Substitutions in a minibinder against an orchid LRR protein

The starting design was a helical minibinder of 93 residues, modelled against an F-box/LRR-repeat protein 15/At3g58940/PEG3-like LRR domain-containing protein from Orchidaceae.

Target, possibly a single domain: MSSSEEVQISKLVCKWKDLEELELESKPSNFLELAENISMHCKNFCRLMVSSSIREEDAIAVARYLPKLKILELRRSYLRKEELLIILNGCRELERLSLKDCIGFDGNEREILAKVSQIKEFKSEGCKLYYEHSYEFDDDFSSGCTLYGFVH

Starting binder: GEKEMLRNLLEEVYEEAYDNANVKLSPKEEKKVKKQLEKRFKEIFKNAKKGDKEELKKKIKKEIDKVANSDLPSDIQFFLIVALAILLGLVSN

Predicted structure:
């Protein structure tokens, strides 16, 4: 009964004409349908929070169906710079953008900073491409060995 | 040996990912994550040439994309992606 219930949020928004905000701690598999239904039925919708991987198709859906979005919050999300730029290019009315603990882009990158300069409130914390370390990686490890068993 | 070194790397990366992903895993989920990490580390280091860090970085980024497009639960996906980003950092040093 559980997976069909998760898909139902995409259809339930059709009945919530006054819906203004949605927080997705887990993105539904039919996110495109959700975004389209919000566009069609929720005329006051203005705030989206997502904590999930953002694929290219998801970014396109946000840009296409939610162009009037005022507030976007991405938390503990994987997305590349390309997906972020798709959203920023389509959601030109953003007043607040919050990026926290995301992976796949550098929040201080020049192209991103240029695109967010017109947003009234921009916050970026803990966004990174990778985790920095102070020691060198041991190349002997990479000599093409075949691994068996990561056991306790 | 090489097998022991890879096992130690997997354990170190898992522990750092646990500290950084802020995802609480049940014992069953922990076993699944460790199997997923082992599978993906094997693919990343398969046929890897000594010193070819750019090829390793490319393979790690490819595995991150595969996880992001998988059917795994979102918390498991994020934990795995944090772990792979940790490995990417180690290779990039």
């Amino acid at each position: 009964m559980s997976s069909s219930e998760e898909v139902q949020i995409s259809k339930l928004v059709c009945k919530w004409k006054d819906l203004e905000e949605l927080e997705l701690e887990s993105k539904p598999s039919n996110f495109l349908e959700l975004a389209e239904n919000i566009s069609m039925h929720c005329k006051n919708f203005c705030r989206l929070m997502v904590s999930s991987s953002i694929r290219e198709e998801d970014a396109i859906a946000v840009a296409r169906y939610l162009p009037k979005l005022k507030i976007l919050e991405l938390r503990r999300s994987y997305l590349r710079k390309e997906e972020l730029l798709i959203i920023l290019n389509g959601c030109r009315e953003l007043e607040r953008l919050s990026l926290k603990d995301c992976i796949g882009f550098d929040g201080n990158e020049r192209e991103i900073l240029a695109k967010v300069s017109q947003i009234k409130e921009f916050k970026s914390e803990g966004c990174k491409l990778y985790y920095e370390h102070s020691y060198e990686f041991d190349d002997d490890f990479s000599s093409g060995c075949t691994l068996y068993g990561f056991v306790h | 040996g090489e097998k022991e070194m890879l096992r130690n790397l997997l354990e170190e990366v898992y522990e750092e990912a646990y500290d950084n992903a802020n995802v609480k895993l049940s014992p069953k989920e922990e076993k699944k994550v460790k199997k997923q990490l082992e599978k993906r580390f094997k693919e990343i280091f398969k046929n890897a040439k000594k010193g070819d860090k750019e090829e390793l970085k490319k393979k790690i980024k490819k595995e991150i994309d595969k996880v992001a497009n998988s059917d795994l639960p979102s918390d498991i996906q994020f934990f795995l992606i944090v772990a792979l980003a940790i490995l990417l950092g180690l290779v990039s040093n």

The binder sat mainly against loops, with its helix 4 lying along target Arg76, Tyr78, Ile103, Tyr130 and Tyr131. Helix 3 met target Arg55 and Tyr78, and helix 1 reached target Tyr131 and His133. All structures and binding effects here are computed predictions, not experimental findings. Each variant was compared with the template, the leading design at that point.

1. In p.Asn47Gly + p.Asn69Asp, binder loop residue Asn47 had made no lasting contact, while Asn69 in helix 3 had rested against target Arg55. The pair was predicted to improve binding and became the template. The binder repositioned, and its Asp69 and Asp65 both formed salt bridges with Arg55, while Gly47 stayed free. Charge pairing probably helped, although neither substitution was tested alone.

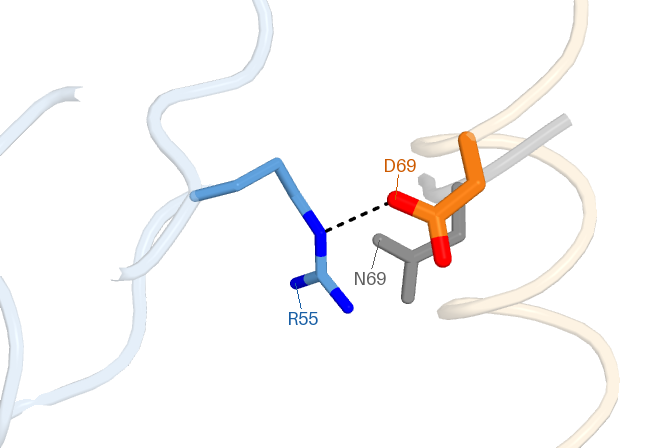
Binder p.Asn69Asp beside target Arg55, with the old side chain gray, the new one orange and target residues blue. In every panel, a dashed line is a polar contact in that particular model; only those that persist from model to model count as bonds in the text.

2. The substitution p.Asn22Gly removed a loop side chain that had grazed target Arg76 and Asp101. Predicted affinity rose, and the change was kept. Gly22 only brushed Arg76, but in an altered pose binder Lys50 paired with target Asp140, and binder Leu90 met target Tyr135. A more flexible loop may have eased this seating.

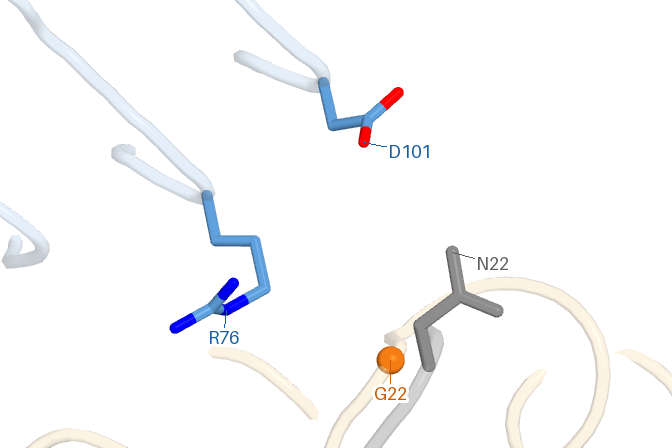
Binder p.Asn22Gly with target Arg76 and Asp101.

3. The variant p.Leu56Phe enlarged a helix 3 residue that had stayed clear of the target. Its predicted effect was neutral, and the template stood. Phe56 found no partner either, and the binder moved, losing contacts that included the bridge to target Asp140, at no evident cost.

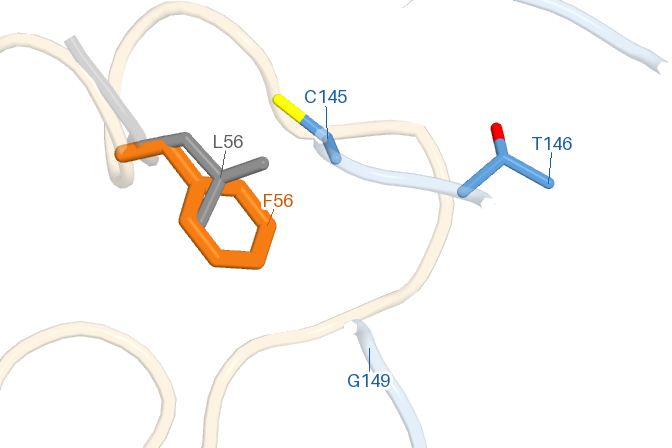
Binder p.Leu56Phe with target Cys145, Thr146 and Gly149.

4. Before p.Phe78Trp, the binder's phenylalanine in helix 4 had lain against target Arg76, Ser77 and Ile103. The substitution was computed to be favorable and entered the template. Trp78 retained those neighbors and also reached target Tyr78. The broader ring apparently covered the site better, outweighing lost hydrogen bonds from binder Ser74 and Gln77 to target Ser52 and Ser53.

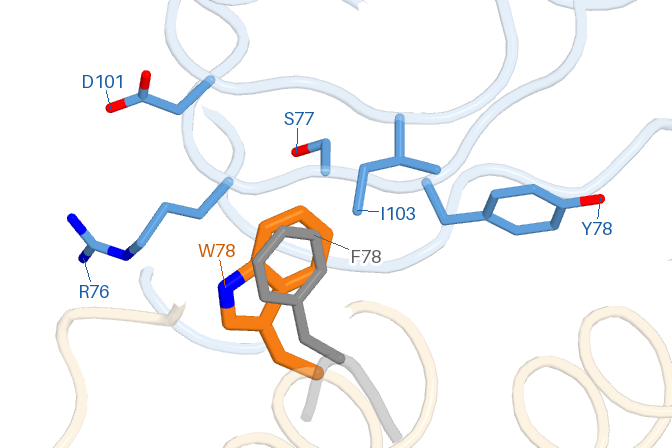
Binder p.Phe78Trp among target Arg76, Ser77, Tyr78, Asp101 and Ile103.

5. At the binder's C-terminus, p.Val91Ile + p.Asn93His replaced a valine that had skimmed target Phe137 and Leu147 and an asparagine that had skimmed target His133. Predicted affinity held level, so neither was adopted. The new side chains made no persistent contact, suggesting that this end contributed little.

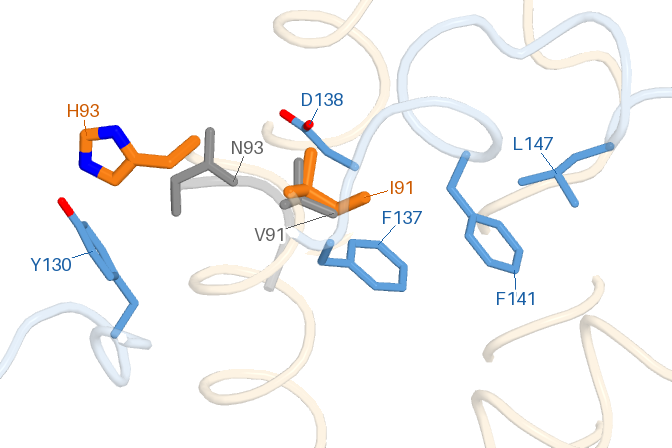
Binder p.Val91Ile + p.Asn93His with target Tyr130, Phe137 and Leu147.

6. With p.Met5Lys, a charge was placed in helix 1, where methionine had lightly touched target Tyr148. Binding was predicted to stay much the same, and methionine remained. The binder settled differently, with Lys5 just reaching target Phe141 and forming no salt bridge.

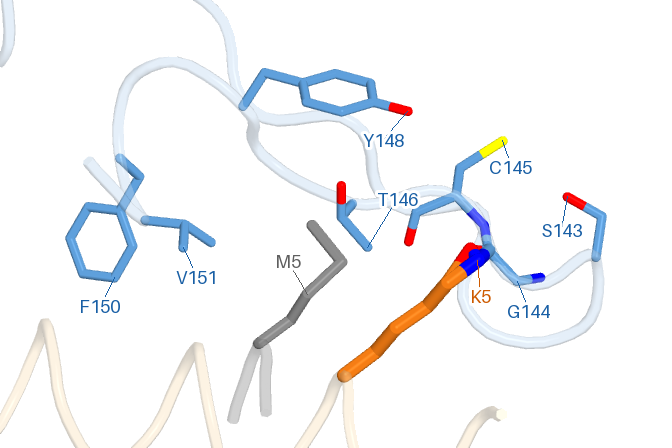
Binder p.Met5Lys near target Cys145, Thr146 and Tyr148.

7. In p.Phe45Tyr + p.Lys53Arg, binder Phe45 of helix 2 had grazed target Cys145 and Leu147, and Lys53 of helix 3 had leaned on target Asp139. The computed effect was negligible, leaving the template unchanged. Tyr45 nestled against target Phe141 and Leu147, whereas Arg53 only brushed target Asp139 and Ser142, so a gain and a loss may have cancelled.

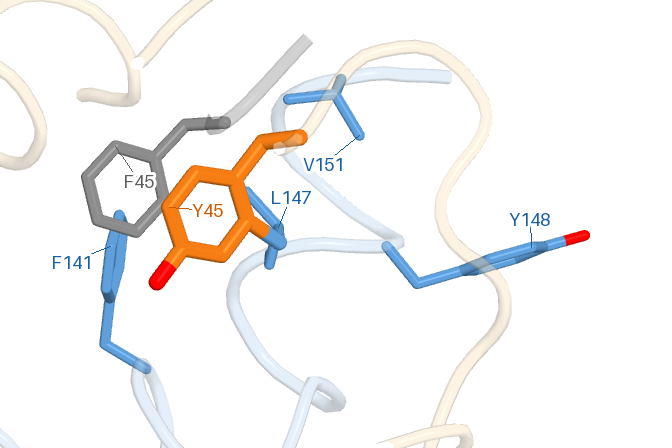
Binder p.Phe45Tyr with target Phe141, Leu147 and Tyr148.

8. The substitution p.Ala85Leu enlarged a helix 4 residue that had fitted against target Ile103 and Tyr131, sharing a backbone-to-backbone hydrogen bond with the latter. It was predicted to impair binding severely and was discarded. The binder could no longer be placed reliably. Leucine was probably too bulky for a spot where the two backbones came so close.

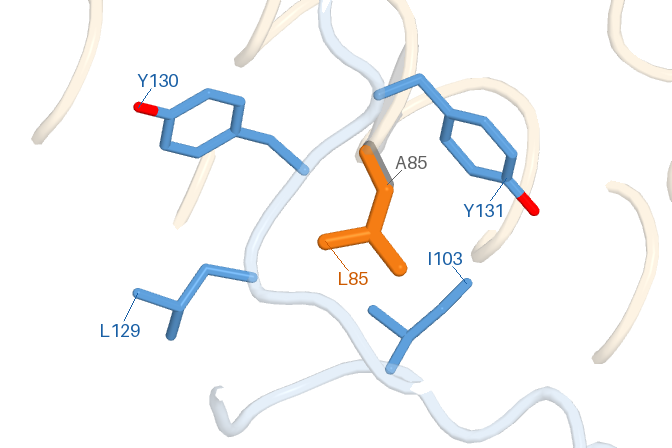
Binder p.Ala85Leu laid onto the template's pose, with target Ile103, Tyr130 and Tyr131.

9. The pair p.Met5Ser + p.Ser74Gly shortened binder Met5, marginally in contact with target Tyr148, and helix 4 residue Ser74, which had skirted target Glu25, Ser26, Ser51 and Ser52. Predicted affinity hardly moved, and the template was retained. In an adjusted pose, Ser5 grazed target Phe141, Gly74 lost touch, and binder Gln77 regained its hydrogen bond to target Ser53. Both original side chains seemed dispensable.

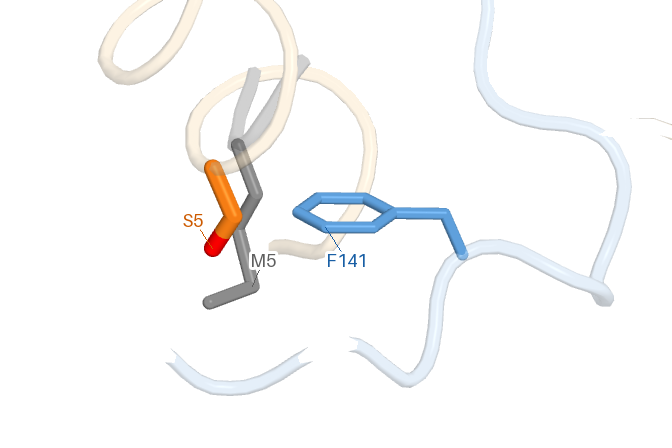
Binder p.Met5Ser near target Phe141, with the old binder laid onto the new pose.

10. In p.Lys50Leu + p.Trp78Ala, binder loop residue Lys50 had formed a salt bridge with target Asp140, and binder Trp78 had covered target Arg76, Ser77, Tyr78 and Ile103. The predicted effect was strongly negative, and both were dropped. No trustworthy arrangement of the complex emerged. Losing the large ring was the likelier cause, since variant 3 had shed the bridge harmlessly, but the substitutions were not separated.

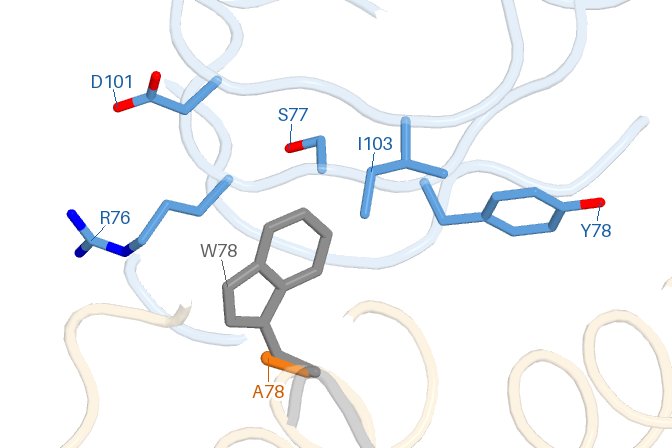
Binder p.Trp78Ala laid onto the template's pose, with target Arg76, Ser77, Tyr78 and Ile103.

11. Next, p.Lys53Arg was made alone, at the binder lysine that had rested on target Asp139. Computed affinity was essentially unchanged, so lysine stayed. Arg53 formed a salt bridge with Asp139, lay against target Phe137 and hydrogen-bonded to its backbone. These additions did not explain the flat result.

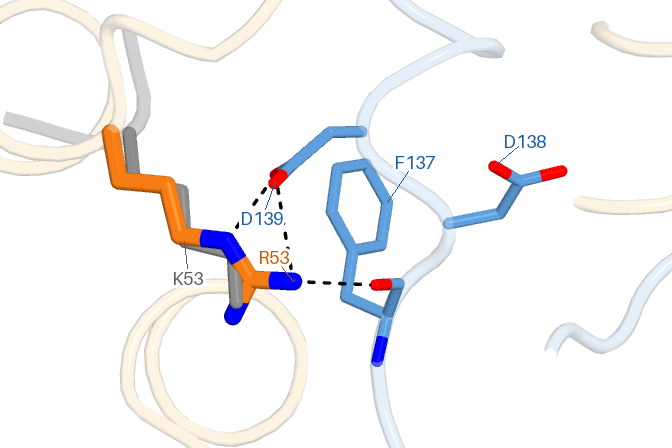
Binder p.Lys53Arg with target Phe137, Asp138 and Asp139.

12. The substitution p.Ile81Leu moved the side-chain branch of a helix 4 residue that had contacted target Tyr78 and Ile103. Predicted affinity fell sharply, and the variant was set aside. Leu81 kept Tyr78 but lost Ile103, although binder Gln77 recovered its bond to target Ser53. The site apparently depended on isoleucine's shape as well as its hydrophobicity.

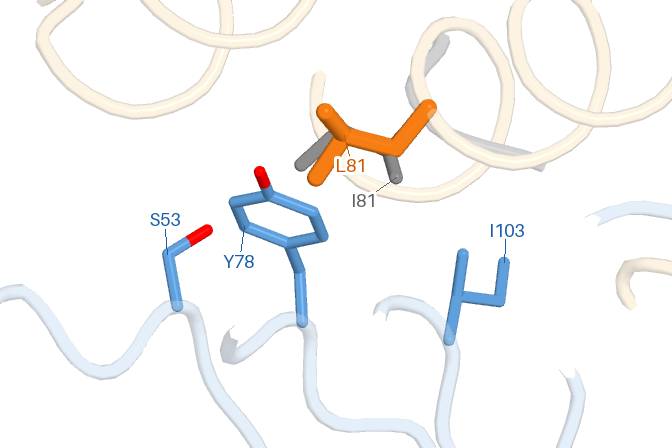
Binder p.Ile81Leu with target Ser53, Tyr78 and Ile103.

13. With p.Lys50Asp, the binder's partner for target Asp140 had its charge reversed. No appreciable change in binding was predicted, and the template stood. The binder reoriented, leaving Asp50 loosely beside target Gly149, Phe150 and His152, while the backbone of binder Gly22 hydrogen-bonded to target Arg76. The bridge again appeared optional.

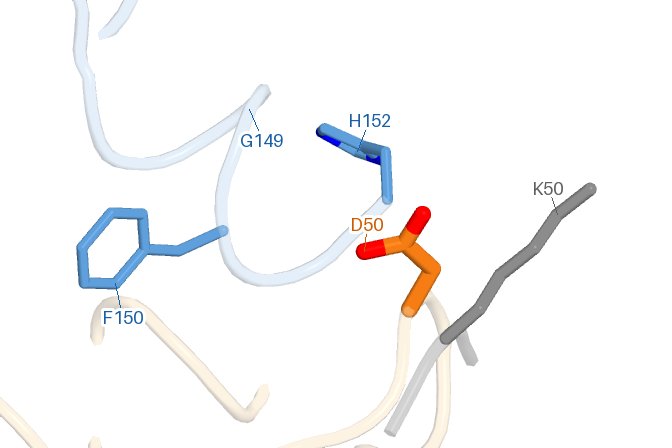
Binder p.Lys50Asp near target Gly149, Phe150 and His152, with the old binder laid onto the new pose.

14. In p.Met5Leu + p.Ser92Pro, binder Met5 had brushed target Tyr148, and Ser92 at the end of helix 4 had lain against target Tyr130. The pair was computed to be neutral and was not kept. After some movement, Leu5 met target Thr146, and Pro92 grazed target Leu147 and Val151. The terminal position probably limited any disruption from proline.

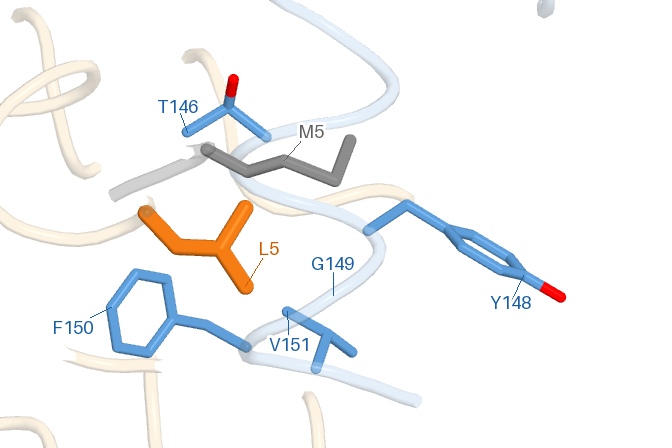
Binder p.Met5Leu with target Thr146, Tyr148 and Val151.

15. The helix 1 pair p.Met5Leu + p.Leu6Tyr replaced the methionine bordering target Tyr148 and a leucine with no regular partner. Predicted binding remained comparable, and neither was carried forward. The binder was reseated, with Leu5 against target Leu147, Tyr6 unengaged, and binder Leu9, Glu12 and Leu90 against target Phe150. Such changeable partners suggested a loosely positioned target tail.

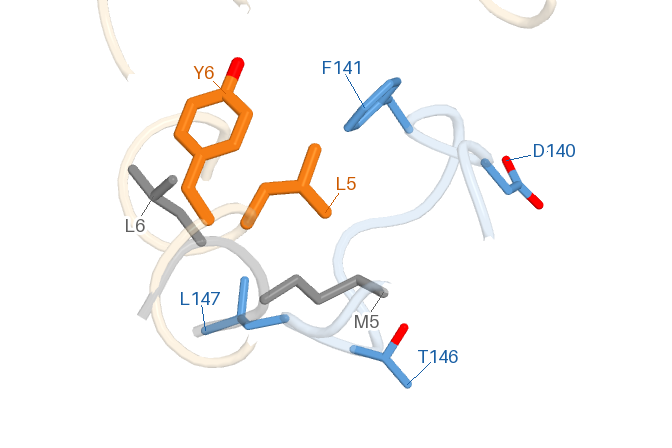
Binder p.Met5Leu + p.Leu6Tyr near target Phe141, Thr146 and Leu147, with the old binder laid onto the new pose.

The best design overall was variant 4, carrying p.Asn22Gly + p.Asn47Gly + p.Asn69Asp + p.Phe78Trp. Its interface was modelled with confidence, and it was predicted to bind far better than the starting design.

Final binder: GEKEMLRNLLEEVYEEAYDNAGVKLSPKEEKKVKKQLEKRFKEIFKGAKKGDKEELKKKIKKEIDKVADSDLPSDIQWFLIVALAILLGLVSN

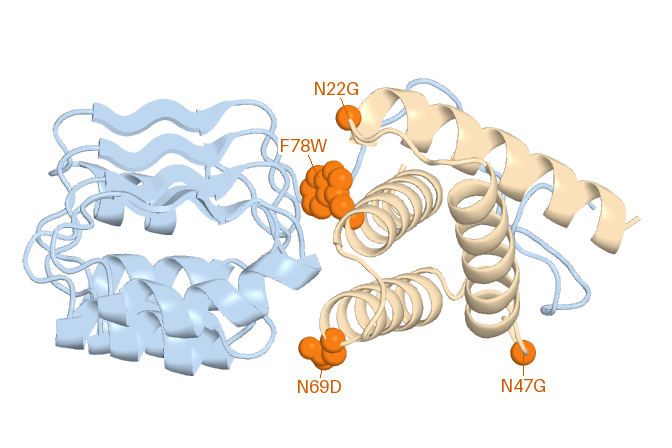
The final complex, with the target pale blue, the binder pale orange and side chains that differ from the start as orange spheres.

For this target, the predictions favored a closely fitted helix 4: a broad aromatic ring at binder position 78, isoleucine at 81 against target Tyr78 and Ile103, and a small residue at 85 beside the backbone of target Tyr131. They also favored glycine at binder position 22 and, less certainly, acidic residues at 65 and 69 facing target Arg55. They argued against bulk at 85, leucine at 81 and, probably, loss of the ring at 78. Extra contacts with the target's tail, from about Phe137 onward, brought no clear predicted gain on their own.